The target was a bacterial flavin reductase family protein.

Target sequence: MEIDPRTFRKAMGCFATGVTVATVRAADGRLGGVTISSFTSVSLDPPLVLFCLDKKASDLEVFRAGSHFAIHVLRAEQKELSIHFASSKADKWAGIAQTPGIDGTPILSHCLAVYQCKTERIHDEGDHIVLIGRIVKLDYDAGGQPLVYFRGNYAEIA

Starting nanobody, numbered sequentially like the target: QVQLVESGGGLVQAGGSLRLSCAASRSLLSLMDVGWYRQAPGKQRELVADITTDGRTKYADSVKGRFTIARDNAKNTAYLQMNSLKPEDTAVYYCNAIRYEDLNMDLWGQGTQVTVSS

All structures and outcomes below were predicted by a structural model and remain unverified by experiment.

The first trial, L28D, put a negative charge in the binder's CDR1. The starting design had no reliable placement on the target, so Leu28 had no known partners. The variant ranked lower and was dropped. It was also unplaced, leaving no contacts to explain the result.

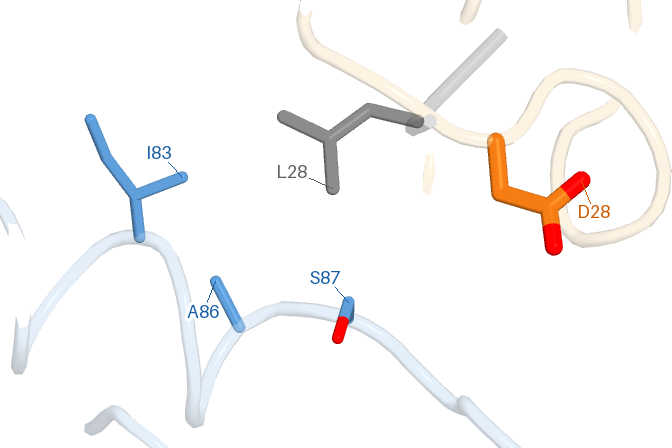
L28D near the target's Ile83, Ala86 and Ser87, with the old side chain gray, the new one orange and target residues blue. Here and below, any dashes link polar atoms that lie close in one sampled model; the text goes by what most predictions agree on, which may be fewer bonds.

I98S replaced a branched hydrophobic CDR3 residue, likewise without known partners, with a small polar one. It scored above the start and became the parent sequence. The binder now had a defined position, but Ser98 made no consistent target contact, so the reason was unclear.

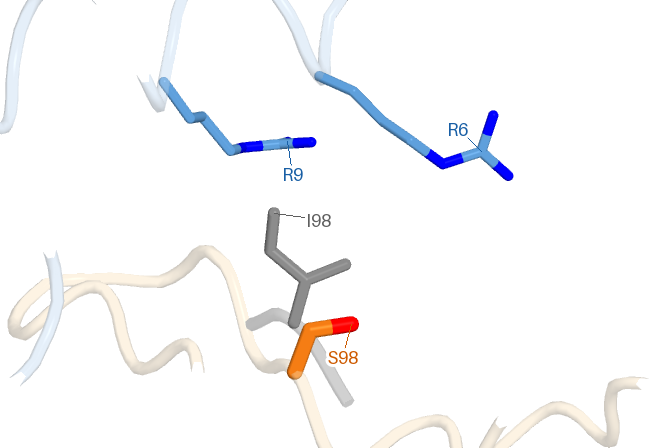
I98S with the target's Arg6 and Arg9.

M105L altered a CDR3 methionine that grazed the target's Ala86, Tyr149 and Gly152. The result was a large predicted loss, and the swap was discarded. The model could no longer place the binder confidently, which such faint contacts did little to explain.

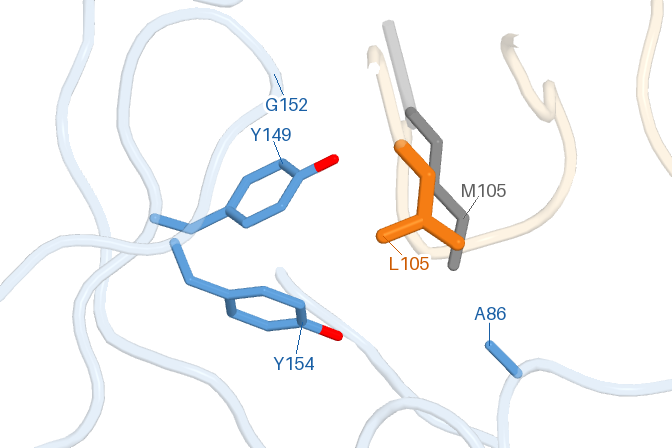
M105L with the target's Ala86, Tyr149, Gly152 and Tyr154.

R99G+E101L+D102E changed the middle of CDR3. Arg99 had hydrogen-bonded to the backbone of the target's Ala86, and Glu101 had brushed its Asp54. The binder's Asp102 had rested on Ile36, Leu53 and Asp54, with hydrogen bonds to Ser37 and the Asp54 backbone. The variant ranked far higher and became the parent sequence.

The binder shifted. Leu101 paired backbones with the target's Ser37 and packed on Ser38, while Gly99 only skimmed Arg9. Glu102 kept the bond to the Asp54 backbone and reached His128, despite lying near Asp54's like charge. The binder's N-terminus left the target's Asn153 and Tyr154, its Val2 settled on Ile83, and its Ser27 bonded to Ser88. Glycine's flexibility and one less acid near Asp54 may have let the loop reseat, but no swap could be credited alone.

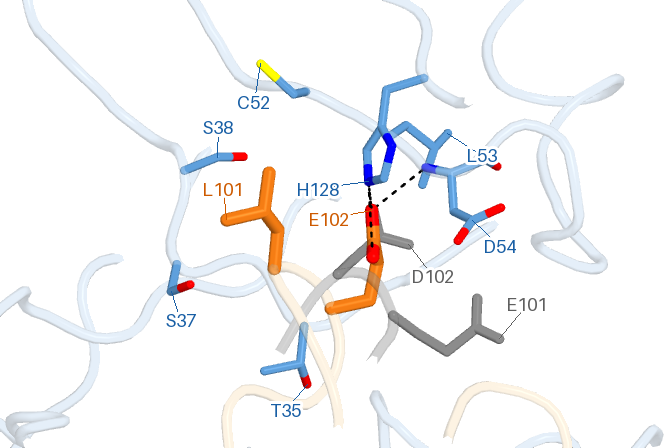
D102E and E101L with the target's Ser37, Ser38, Asp54 and His128.

R26F+S30R+Y100F came next. In CDR1, Arg26 had formed a salt bridge with the target's Glu80 and lain on Ile83, while Ser30 had grazed Ser88. In CDR3, Tyr100 had packed against the target's Phe8, Arg9 and His128. The set scored far below the parent sequence and was dropped. No dependable complex emerged. Losing the salt bridge was a plausible cause, though the added arginine or missing tyrosine hydroxyl could also have mattered.

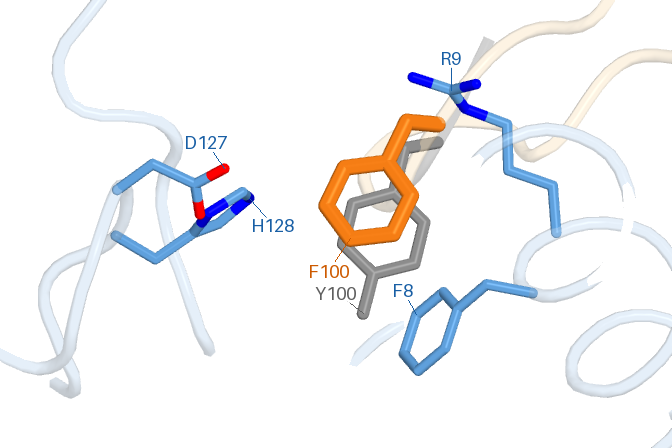
Y100F with the target's Phe8, Arg9, Asp127 and His128.

G35L+E102T+N104L altered CDR1's Gly35, lightly touching the target's Arg6, and two CDR3 residues: Glu102, bonded to Asp54 and His128, and Asn104, resting on Tyr149. A large predicted loss ruled it out. The binder's position became uncertain. Threonine was probably too short to replace the glutamate, and leucine may have crowded the glycine's space.

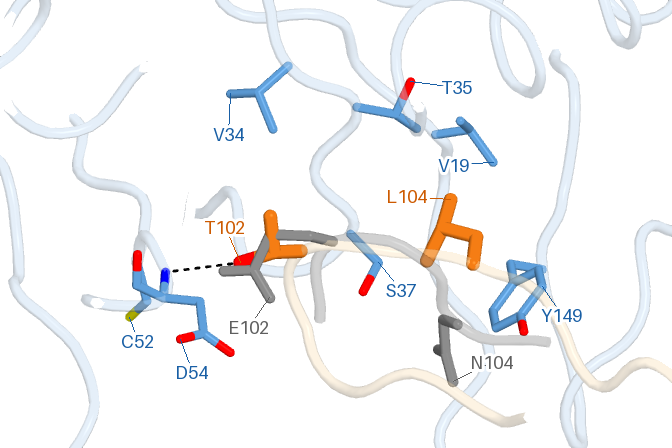
E102T and N104L with the target's Ser37, Asp54 and Tyr149.

R56M+E102D+N104G changed the same CDR3 pair, along with CDR2's Arg56, which had no regular target partner. It was expected to hurt greatly and was not kept. The binder again lacked a reliable placement. Aspartate preserved the charge at 102 with less reach, and glycine removed the side chain beside the target's Tyr149; either might have contributed.

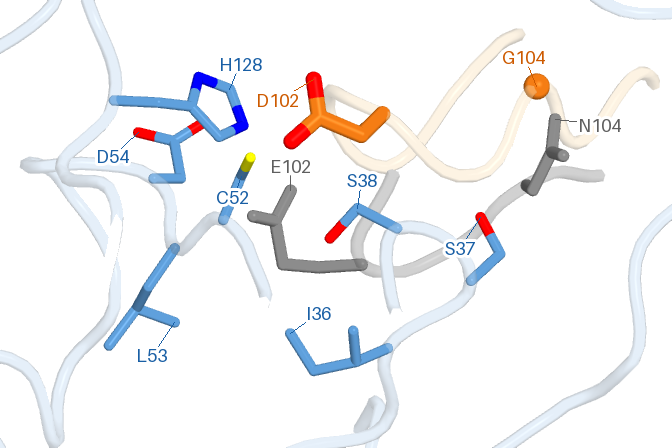
E102D and N104G, overlaid on the earlier design's pose, with the target's Ser37, Asp54 and His128.

L31V+S98D+D106Y involved CDR1's Leu31, which lay against the target's Asp54 and Lys56. In CDR3, Ser98 by now hydrogen-bonded to the target's Arg6 and packed on Arg9, while Asp106 paired backbones with Gly152. This variant ranked far lower and was set aside. No trustworthy contacts remained to separate the swaps, but offering an acid to nearby arginines was evidently not enough.

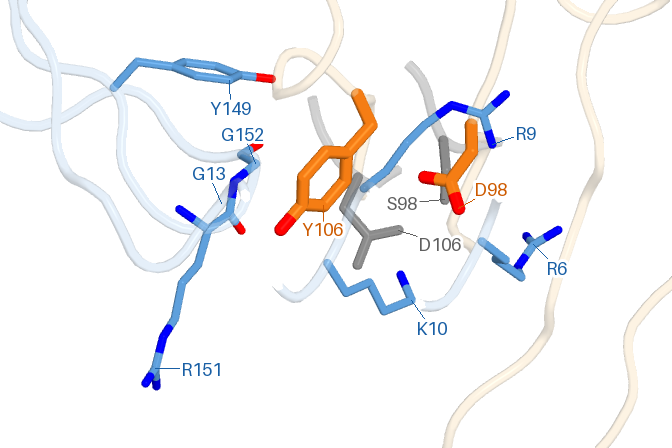
D106Y and S98D with the target's Arg6, Arg9, Lys10 and Gly152.

D33S+G35D+T53Y moved an acid along CDR1 and enlarged a CDR2 residue. Asp33 had been salt-bridged to the target's Arg9, Gly35 had skimmed Arg6, and Thr53 had just reached Lys56. Scoring far below the parent sequence, the set was rejected. The model found no secure arrangement, perhaps because the bridge was gone or because position 35 had little room for a side chain.

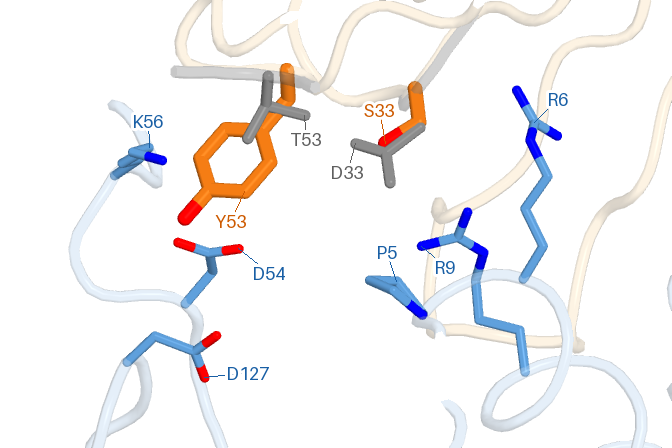
D33S and T53Y, overlaid on the earlier design's pose, with the target's Arg6, Arg9, Asp54 and Lys56.

L31N put an amide in place of the leucine packed on the target's Asp54 and Lys56. It brought a predicted loss and was dropped. Asn31 bonded instead to the target's Ala86 backbone, and the binder's Glu102 gained packing on Ile36 and Leu53. However, the binder lost its Lys58 salt bridge to Asp4, its Asp33 packing on Arg9 and its Leu101 packing on Ser38. The leucine's nonpolar bulk had probably helped keep the loops seated.

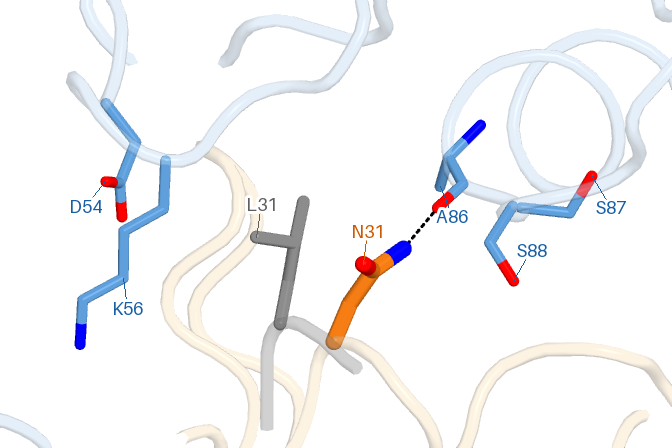
L31N with the target's Asp54, Lys56 and Ala86.

D50P replaced the CDR2 aspartate that formed a salt bridge with the target's Arg6. It ranked far lower and went no further. The complex was no longer well defined. Proline removes both the charge and a backbone hydrogen-bond donor, so it could have disturbed the nanobody's fold as well as the bridge.

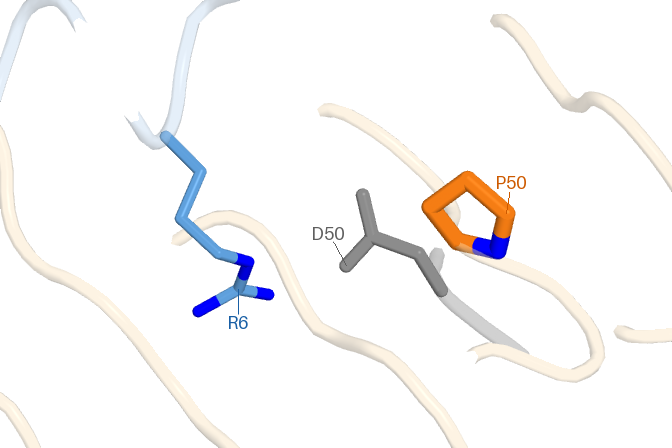
D50P with the target's Arg6.

S98I+L101S+E102D restored two starting CDR3 residues and shrank another. Ser98 had contacted the target's Arg6 and Arg9, Leu101 its Ser37 and Ser38, and Glu102 its Asp54 and His128. The predicted loss was large, so the parent sequence stayed. Ile98 packed on both arginines, but Ser101 and Asp102 made only glancing contacts. The binder's CDR1 gained contacts with Ser87 and Ser88 while losing packing on Lys56 and Arg9, and its Asn104 left Tyr149. The loosened grip at 101 and 102 seemed the likeliest cause.

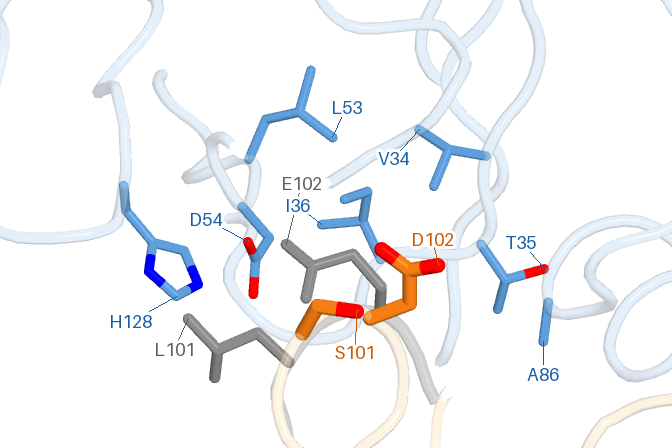
E102D and L101S with the target's Thr35, Ile36, Asp54 and His128.

E102N alone exchanged the glutamate bonded to the target's Asp54 and His128 for a shorter, neutral residue. It was expected to hurt and was not adopted. Asn102 kept the bond to the Asp54 backbone, packed on Ile36 and Leu53 and paired backbones with Ser37, but missed His128. The binder's Ser98 switched its bond from Arg6 to Arg9, and CDR1 lost packing on Lys56 and Arg9. Reaching the histidine apparently mattered more than relieving repulsion from Asp54.

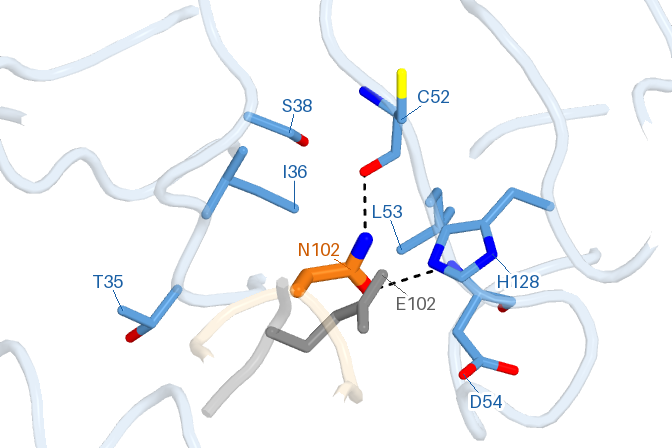
E102N with the target's Ile36, Leu53, Asp54 and His128.

T53Y+S98I+M105L combined swaps already seen separately. Thr53 had brushed the target's Lys56, Ser98 had contacted Arg6 and Arg9, and Met105 now rested on Tyr154. The variant scored far above the parent sequence and replaced it.

The binder's Tyr53 hydrogen-bonded to the target's Asp54 and packed on it and Lys56. Ile98 lay against Arg9 and Lys10, with its backbone bonded to Arg9, and Leu105 spread across Tyr149, Asn153 and Tyr154. The binder's Leu31 backbone also bonded to Arg9 and its Thr52 met Pro5, although its Asp50 neared the like-charged Asp4. Broader packing, including against the aliphatic stems of arginine and lysine, probably drove the gain. Each swap had appeared in a lower-ranked variant, so their value seemed to depend on the surrounding sequence and the reseated CDR3.

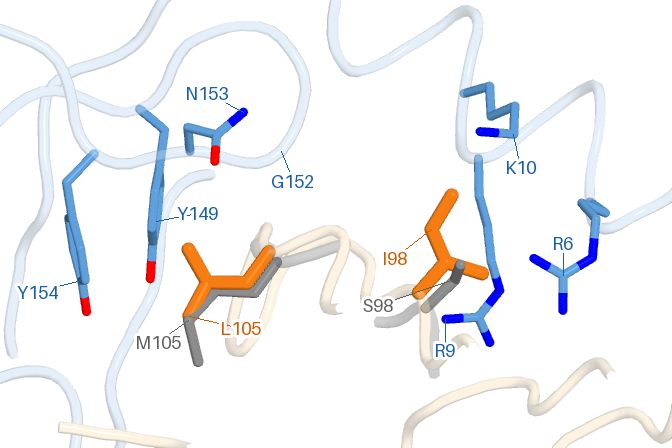
M105L and S98I with the target's Arg9, Lys10, Tyr149, Asn153 and Tyr154.

L31N was then tried in this background, where Leu31 packed on the target's Asp54, Lys56 and Ala57 and its backbone bonded to Arg9. The variant ranked lower and was dropped. Asn31 only brushed Arg9, while the binder's Tyr53 lost hold of Asp54 and its Thr52 left Pro5. As before, the leucine appeared to support contacts beyond its own.

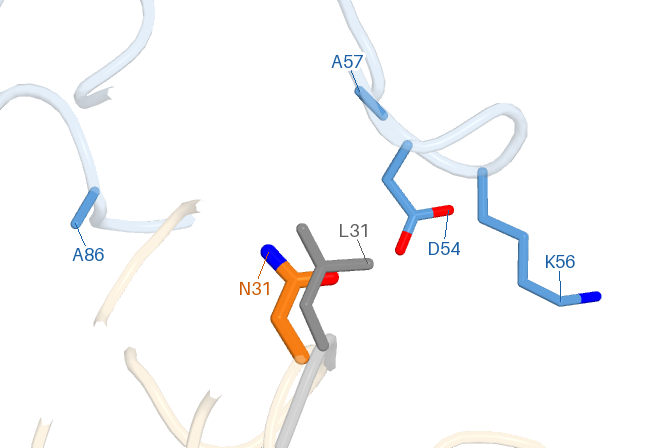
L31N with the target's Asp54, Lys56, Ala57 and Ala86.

The best design carried T53Y+R99G+E101L+D102E+M105L, with position 98 back at isoleucine. It ranked far above the start and had a confidently predicted interface.

Final sequence: QVQLVESGGGLVQAGGSLRLSCAASRSLLSLMDVGWYRQAPGKQRELVADITYDGRTKYADSVKGRFTIARDNAKNTAYLQMNSLKPEDTAVYYCNAIGYLELNLDLWGQGTQVTVSS

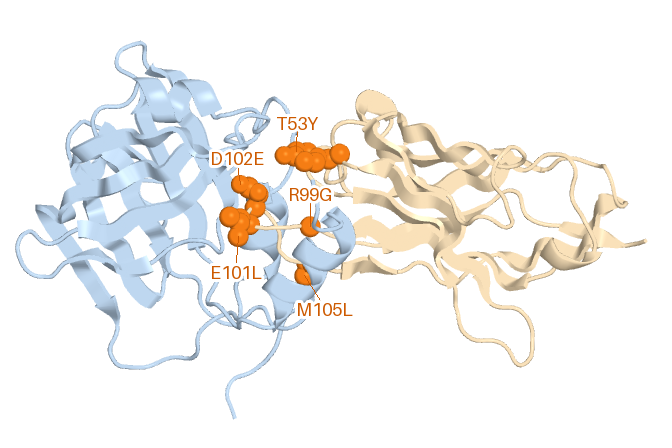
The final complex, with the target pale blue, the binder pale orange and side chains differing from the start as orange spheres.

The predictions favored a binder that met the target's basic N-terminal helix with acids: Asp33 for Arg9, Asp50 for Arg6 and Asp106 for Lys10. Nonpolar Ile98 and aromatic Tyr100 packed along the same helix, and the binder's Arg26 and Lys58 paired with the target's Glu80 and Asp4. CDR3 did best with a small Gly99, a Leu101 whose backbone paired with the target's Ser37, a Glu102 long enough to reach His128, and a hydrophobic Leu105 against Tyr149 and Tyr154. The target's Asp54 and Lys56 were best covered by the binder's Leu31 and Tyr53.

Single swaps argued against asparagine at binder positions 31 and 102, proline at 50 and, in the starting background, aspartate at 28. Combined swaps gave less certain warnings against shortening 101 or 102, enlarging Gly35, replacing Asn104 and removing the salt-bridging residues.